Engineer: The target is a YbjN domain-containing protein from an Acidimicrobiaceae bacterium: MFHHETHVLPAPQEDHARFHEHLMRRNRDLVGAAFCIGEEDAVLLVGAVPATTVDDAELDRILGTVWTAIERCFRPALRIGFASRFMG

The starting binder is a nanobody, numbered sequentially rather than by an antibody scheme: QVQLVESGGGLVQAGGSLRLSCAASGSISSYIAMGWYRQAPGKQRELVATIFYNGMRGYADSVKGRFTISRDNAKNTVYLQMNSLKPEDTAVYYCRHARLIYGGSPDYWGQGTQVTVSS

Modelled complex:
Amino acid sequence: MFHHETHVLPAPQEDHARFHEHLMRRNRDLVGAAFCIGEEDAVLLVGAVPATTVDDAELDRILGTVWTAIERCFRPALRIGFASRFMG
Amino acid sequence: QVQLVESGGGLVQAGGSLRLSCAASGSISSYIAMGWYRQAPGKQRELVATIFYNGMRGYADSVKGRFTISRDNAKNTVYLQMNSLKPEDTAVYYCRHARLIYGGSPDYWGQGTQVTVSS
């Protein structure tokens, strides 16, 4: 297996339950990747693919999948877990 | 044009650590992925770790949890921290600057650095 991970956000500052629920609900929409909690409670997006399939085209496909997942999920998660930082 | 210079290889006992460095002559923002590959005698070159411009990192299963890829943009350098080394990690390690399937720069490879892990 070839494993990939992307740091998406640091640990939320507030509304932890809604923040994590949002991410868990988004996991249902993902194929081959999932949001999870990593070191220092950071939000990671992780996945794995068979190592025998990993050529440059597969690496590019993985990058696009990760980018799209982050694009869809990042700002809603910010509005939940970091709301007071943007309400100033 | 990018030139890659690897360093940090050597002989180390099993359980030990090494840190490989790959210094690039161009801006690292000009690449899509920087990666480490290795080739042991009689085996095909395999992808070990890669780091993408967006910070995504990937690892082969055989090294996940033991190796960490990172970058220092100010120094145009990518690192591979190798911990808990095993004799099976013995290989020549190559750095690669890749555009994947995009645009007009060719791929660049370093000359390789030998890592030997004694039991």

What is the site like?

Analyst: The target offers a strand from Phe2 to Thr6 and a helix bearing hydrophobic Leu59, Ile62, Leu63 and Val66 alongside acidic Asp56 and Asp60. The nanobody's CDR2 pairs with the strand and covers the hydrophobic patch, while CDR3 faces the aspartates. Nothing here is measured in a lab: the structures are predicted, and each effect is judged by the model's interface score.

Engineer: What does p.Gly58Val do in CDR2, where the glycine grazes target Phe2, His3 and His4?

Analyst: Predicted affinity decreases sharply. The model cannot place this design reliably, so there are no contacts to explain the loss. The starting sequence remains the working design.

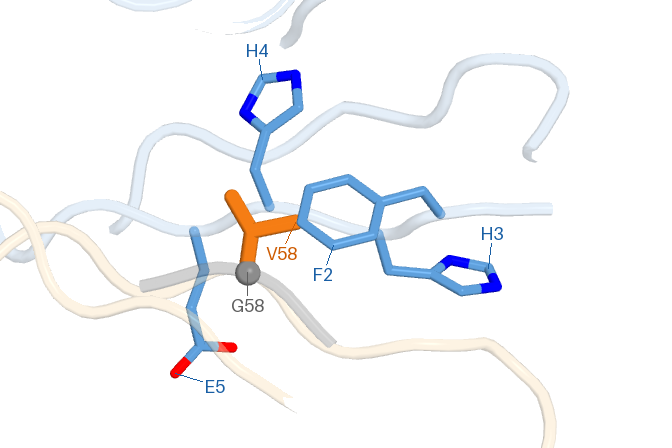
The change p.Gly58Val, overlaid on the earlier pose near Phe2, His3, His4 and Glu5, with the old side chain gray, the new one orange and target residues blue. Each close-up shows one of several predicted models, with close polar atoms joined by dashes; the text counts only contacts that most of the models share.

Engineer: Binder Phe52, in CDR2, rests against target Leu59 and Leu63. How does p.Phe52Tyr fare?

Analyst: It is inferior by the score. Tyrosine touches the same leucines, but its hydroxyl is probably costly to bring into such a greasy patch. Phe52 stays.

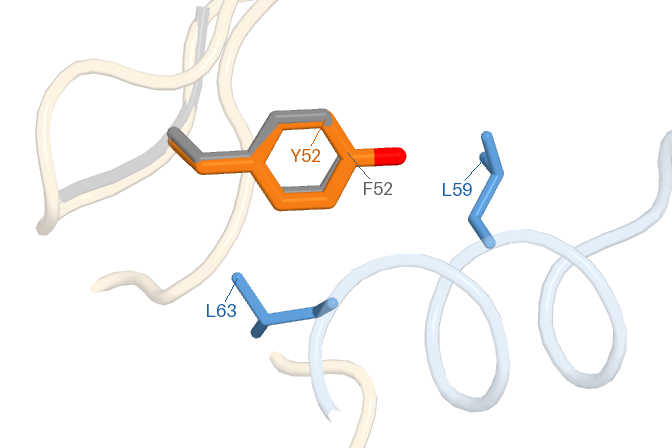
The change p.Phe52Tyr beside target Leu59 and Leu63.

Engineer: In CDR3, Leu100 lies against target Asp56, Leu59 and Asp60. What about p.Leu100Val?

Analyst: Predicted affinity decreases, so leucine is kept. Valine makes no consistent contact with the target, presumably because it is too short to reach the helix.

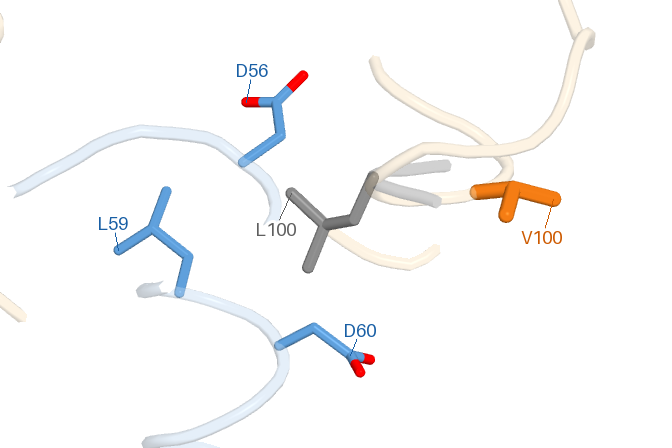
The change p.Leu100Val with target Asp56, Leu59 and Asp60.

Engineer: Ala98, also in CDR3, has no lasting contact with the target. What follows from p.Ala98Arg?

Analyst: This design is superior by the score and becomes the working design. Arg98 lies against target Asp56 and forms salt bridges with it and Asp60. Binder Leu100 loses contact with Asp56 and Leu59, and binder Met56 with target His4, but pairing a long, positive side chain with the acidic patch seems to outweigh that.

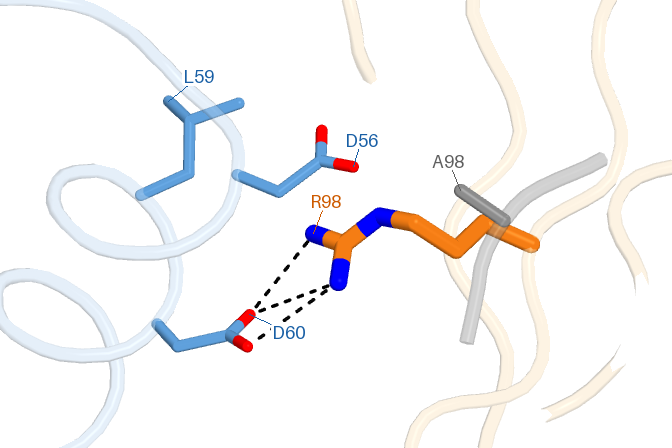
The change p.Ala98Arg with target Asp56, Leu59 and Asp60.

Engineer: Nearby in CDR3, Arg96 has a salt bridge to target Asp56. What happens with p.Arg96Val?

Analyst: The design is far inferior by the score, and its placement becomes uncertain. Valine cannot make that bridge, and Arg98 apparently cannot compensate. Arg96 stays.

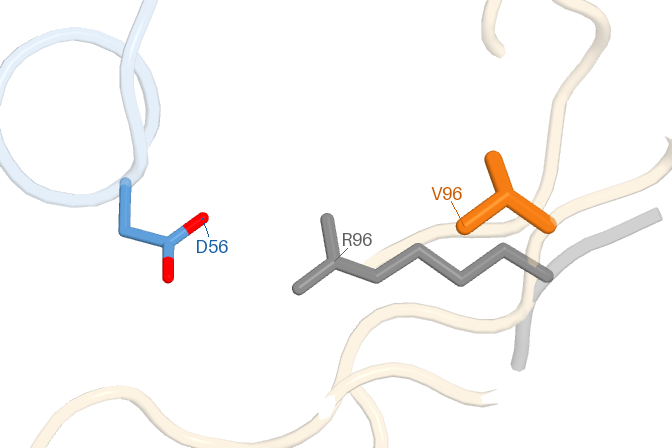
The change p.Arg96Val near target Asp56.

Engineer: In CDR2, Arg57 hydrogen-bonds to target Glu5, backbone to backbone. How about p.Arg57Tyr?

Analyst: Predicted affinity decreases, and arginine is retained. Tyrosine keeps the backbone bond while adding a hydrogen bond and close contact with Glu5. Binder Thr50 also meets target Phe2, and binder Lys64 bonds to target His3. These gains don't explain the result, though losing a positive charge near Glu5 might.

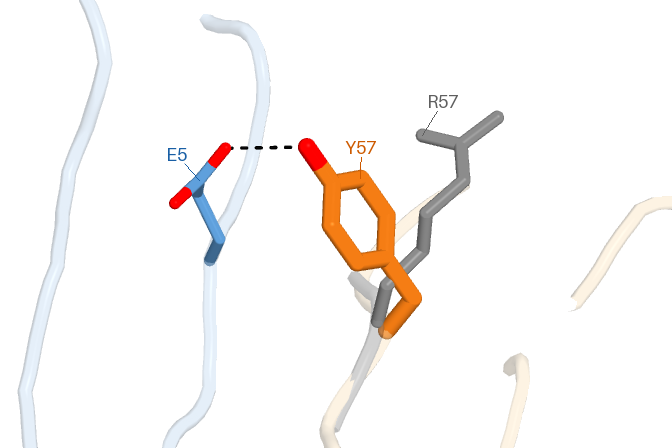
The change p.Arg57Tyr beside target Glu5.

Engineer: Tyr53 in CDR2 now only brushes target Leu63. What does p.Tyr53Phe do?

Analyst: The two are comparable by the score, so the working design keeps tyrosine. Phenylalanine brushes Leu63 just as lightly, suggesting that the hydroxyl contributes little.

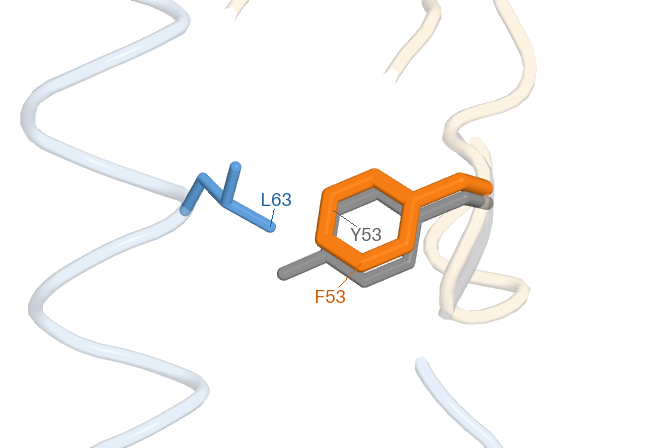
The change p.Tyr53Phe near target Leu63.

Engineer: Binder Met56, in CDR2, nestles against target Ile62, Leu63 and Val66. And p.Met56Glu?

Analyst: Predicted affinity decreases steeply, and no dependable arrangement emerges. A carboxylate among those hydrophobic side chains would probably give up water without finding a partner. Methionine stays.

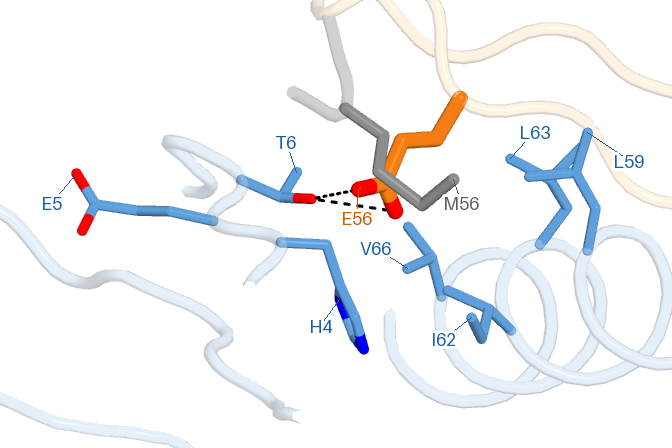
The change p.Met56Glu with target Ile62, Leu63, Val66 and neighboring residues.

Engineer: Next door, Gly55 makes glancing contact with target Glu5. What comes of p.Gly55Tyr?

Analyst: By the score it is far inferior, so glycine remains. Tyrosine only skims target Glu5, Thr6 and His7, while binder Thr50 gains contact with target Phe2 and binder Leu100 with target Leu63. That doesn't account for the drop. Perhaps the CDR2 turn needs backbone angles that glycine adopts most easily.

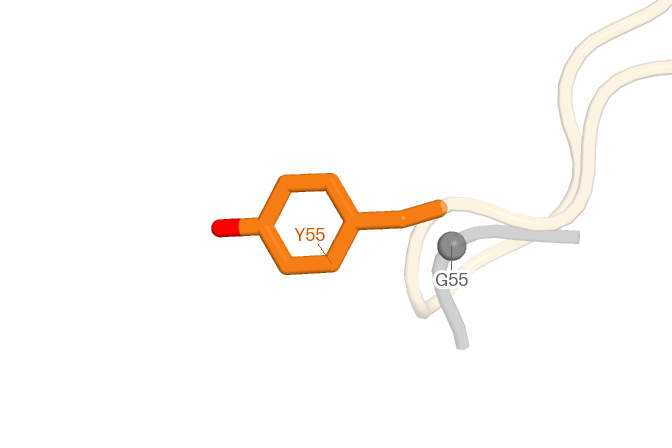
The change p.Gly55Tyr, with no target residue close enough to be drawn.

Engineer: Binder Gly58 still grazes target Phe2, His3 and His4. What about p.Gly58Asp?

Analyst: There is a large decrease in predicted affinity, and the change is dropped. The model settles on no trustworthy complex. A likely cause is the charge placed near hydrophobic Phe2 and Leu59 of the target.

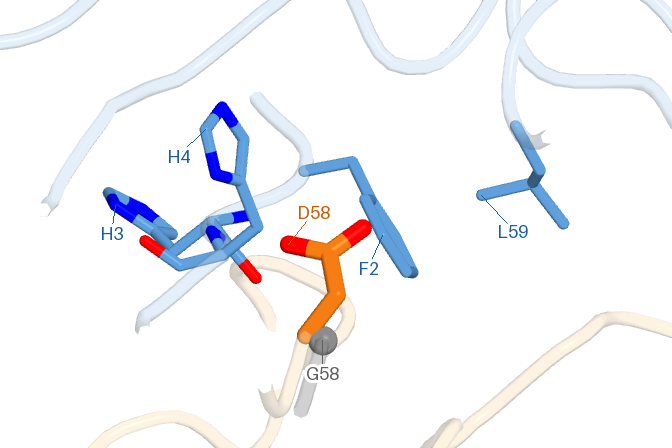
The change p.Gly58Asp, overlaid on the earlier pose near target Phe2, His3, His4 and Leu59.

Engineer: From that same glycine, with its light contacts to the target strand, what does p.Gly58Val do in the working design?

Analyst: Predicted affinity increases, and this becomes the working design, carrying Arg98 and Val58. Valine sits against target Phe2 and Leu59, apparently filling space between strand and helix, and binder Ala60 now meets Phe2 too. The only difference from the earlier valine design is Arg98, which may anchor the complex enough for valine to help. A change's effect can depend on its background.

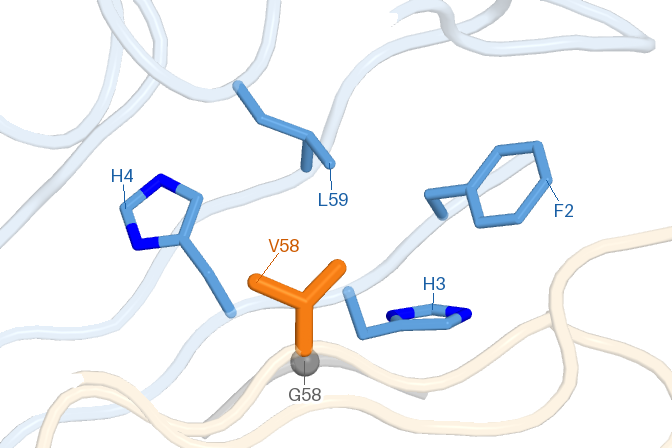
The change p.Gly58Val with target Phe2, His3, His4 and Leu59.

Engineer: Asn54 in CDR2 lightly touches target Thr6, Leu63 and Val66. How does p.Asn54Asp fare?

Analyst: It is far inferior by the score, with no reliable placement, so asparagine stays. The shape hardly changes, which points to the negative charge being unwelcome beside the hydrophobic patch.

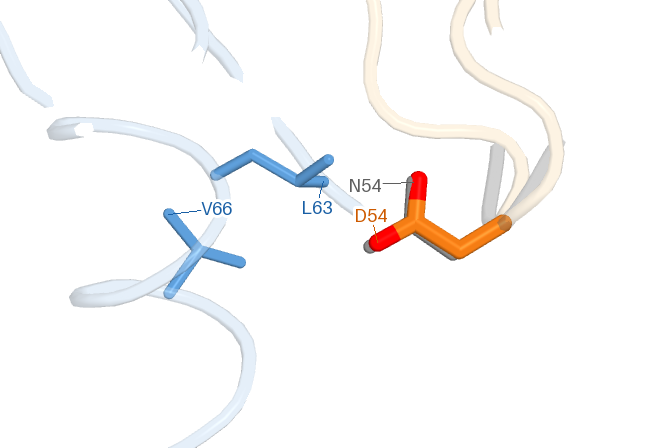
The change p.Asn54Asp, overlaid on the earlier pose near target Leu63 and Val66.

Engineer: Binder Arg57 still has its backbone bond to target Glu5. What happens with p.Arg57Gln?

Analyst: Predicted affinity decreases greatly, and the model cannot position the binder with confidence. Arginine stays. Glutamine and tyrosine both remove the positive charge, which may matter even though no salt bridge appears. Why glutamine costs more is unclear.

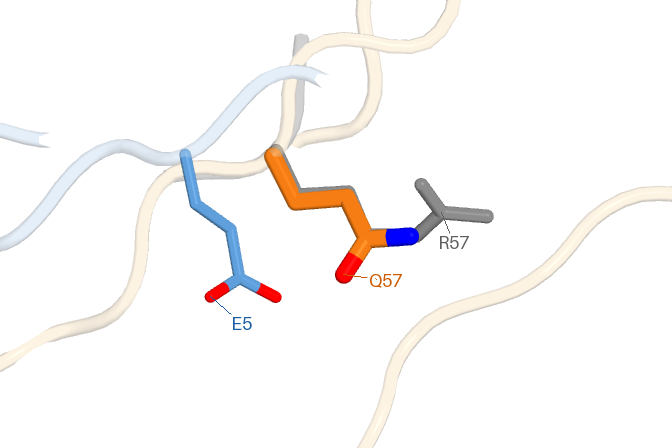
The change p.Arg57Gln, overlaid on the earlier pose near target Glu5.

Engineer: Binder Val58 sits against target Phe2 and Leu59. What about p.Val58Ala?

Analyst: The design is inferior by the score, so valine is kept. Alanine contacts target His4 instead, and is probably too small to span Phe2 and Leu59.

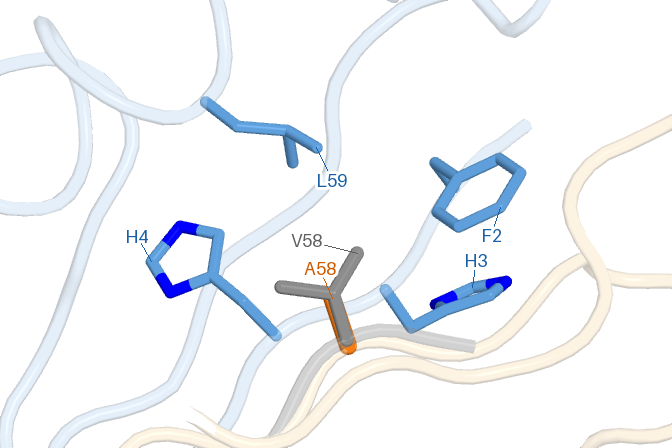
The change p.Val58Ala with target Phe2, His3, His4 and Leu59.

Engineer: Binder Phe52 still rests against target Leu59 and Leu63. What does p.Phe52Tyr do with Arg98 and Val58 present?

Analyst: Predicted affinity decreases here too, and phenylalanine remains. Tyrosine keeps both leucine contacts and hydrogen-bonds to target Asp60, while binder Met56 regains target His4. Even with a partner, the hydroxyl seems not to repay the cost of accommodating it.

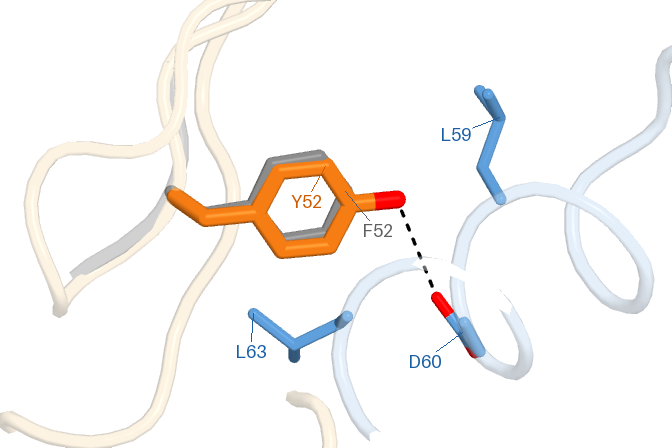
The change p.Phe52Tyr with target Leu59, Asp60 and Leu63.

Engineer: And p.Arg96Gly, at the CDR3 arginine that bridges to target Asp56?

Analyst: That is far inferior by the score and is not carried forward. Glycine makes no stable target contact. Binder Arg98 lies less closely against Asp56, Met56 loses target Val66, and Val58 loses target Leu59. Those two CDR2 residues pick up target His4, and binder Ile101 meets target Asp60. Together with the valine result at position 96, this suggests the salt bridge helps seat the whole interface.

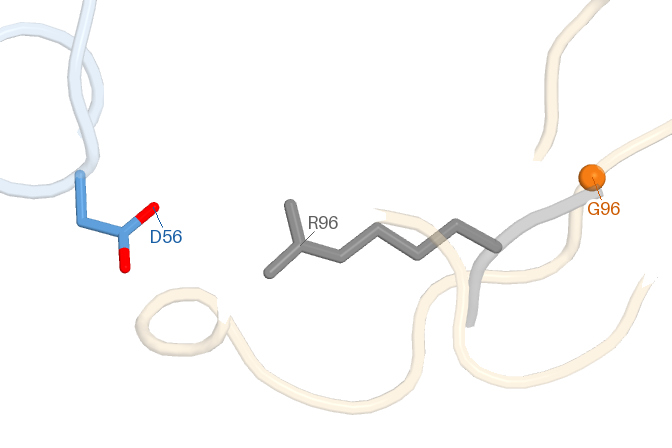
The change p.Arg96Gly near target Asp56.

Engineer: Leu100 in CDR3 now just skims target Asp60 and Leu63. How about p.Leu100His?

Analyst: Predicted affinity is essentially unchanged, and leucine stays. Histidine has no persistent target contact. Valine was costly when this position lay closely against the helix, but since Arg98 arrived there seems to be little left to lose.

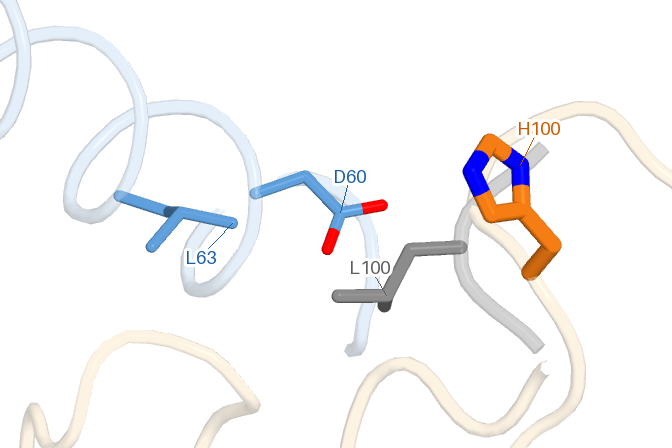
The change p.Leu100His near target Asp60 and Leu63.

Engineer: What does p.Val58Ile do, where the binder's valine meets target Phe2 and Leu59?

Analyst: It is inferior by the score, so valine stays. Isoleucine keeps both contacts and also reaches target His4 and Ile62. Its extra bulk may crowd the strand pairing, so more contact need not mean a better fit.

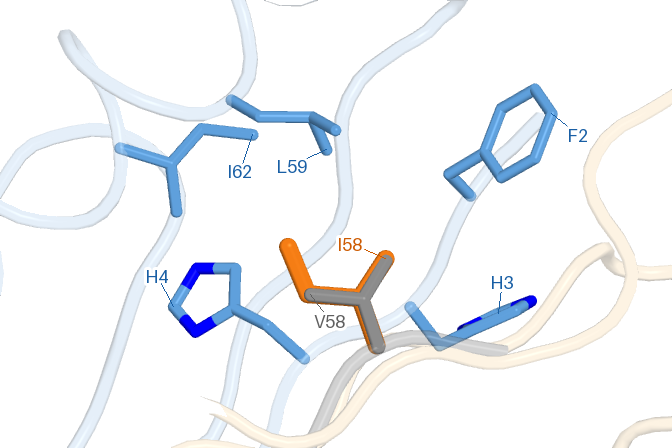
The change p.Val58Ile with target Phe2, His3, His4, Leu59 and Ile62.

Engineer: Which design is best overall?

Analyst: The one carrying p.Ala98Arg and p.Gly58Val, which is far superior to the start by the score and has a confidently predicted interface: QVQLVESGGGLVQAGGSLRLSCAASGSISSYIAMGWYRQAPGKQRELVATIFYNGMRVYADSVKGRFTISRDNAKNTVYLQMNSLKPEDTAVYYCRHRRLIYGGSPDYWGQGTQVTVSS

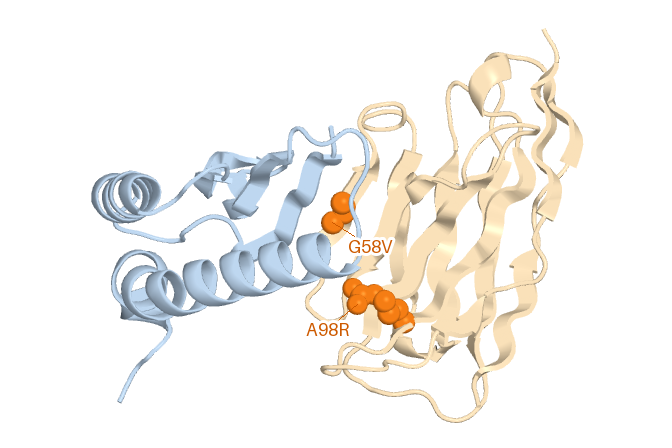
The whole final complex, with the target pale blue, the binder pale orange and the side chains that differ from the start as orange spheres.

Engineer: So what does this target want from a binder?

Analyst: The predictions favor backbone pairing along the target strand, with binder Arg57, Tyr59 and Asp61 bonding to target Glu5, His3 and Met1. Framework Leu47 and Ala60 cover target Phe2, and Lys64 meets target His3. On the helix, they favor nonpolar side chains: Phe52 against target Leu59 and Leu63, and Met56 against target Ile62, Leu63 and Val66. Target Asp56 and Asp60 call for positive partners, supplied by Arg96 and Arg98. With those in place, binder position 58 prefers valine to anything smaller or larger that was tried.

The predictions disfavor acidic residues at binder positions 54, 56 and 58, tyrosine at 52 or 55, and replacing Arg57 or Arg96. Positions 53 and, once Arg98 is present, 100 look more tolerant, though each rests on a single substitution.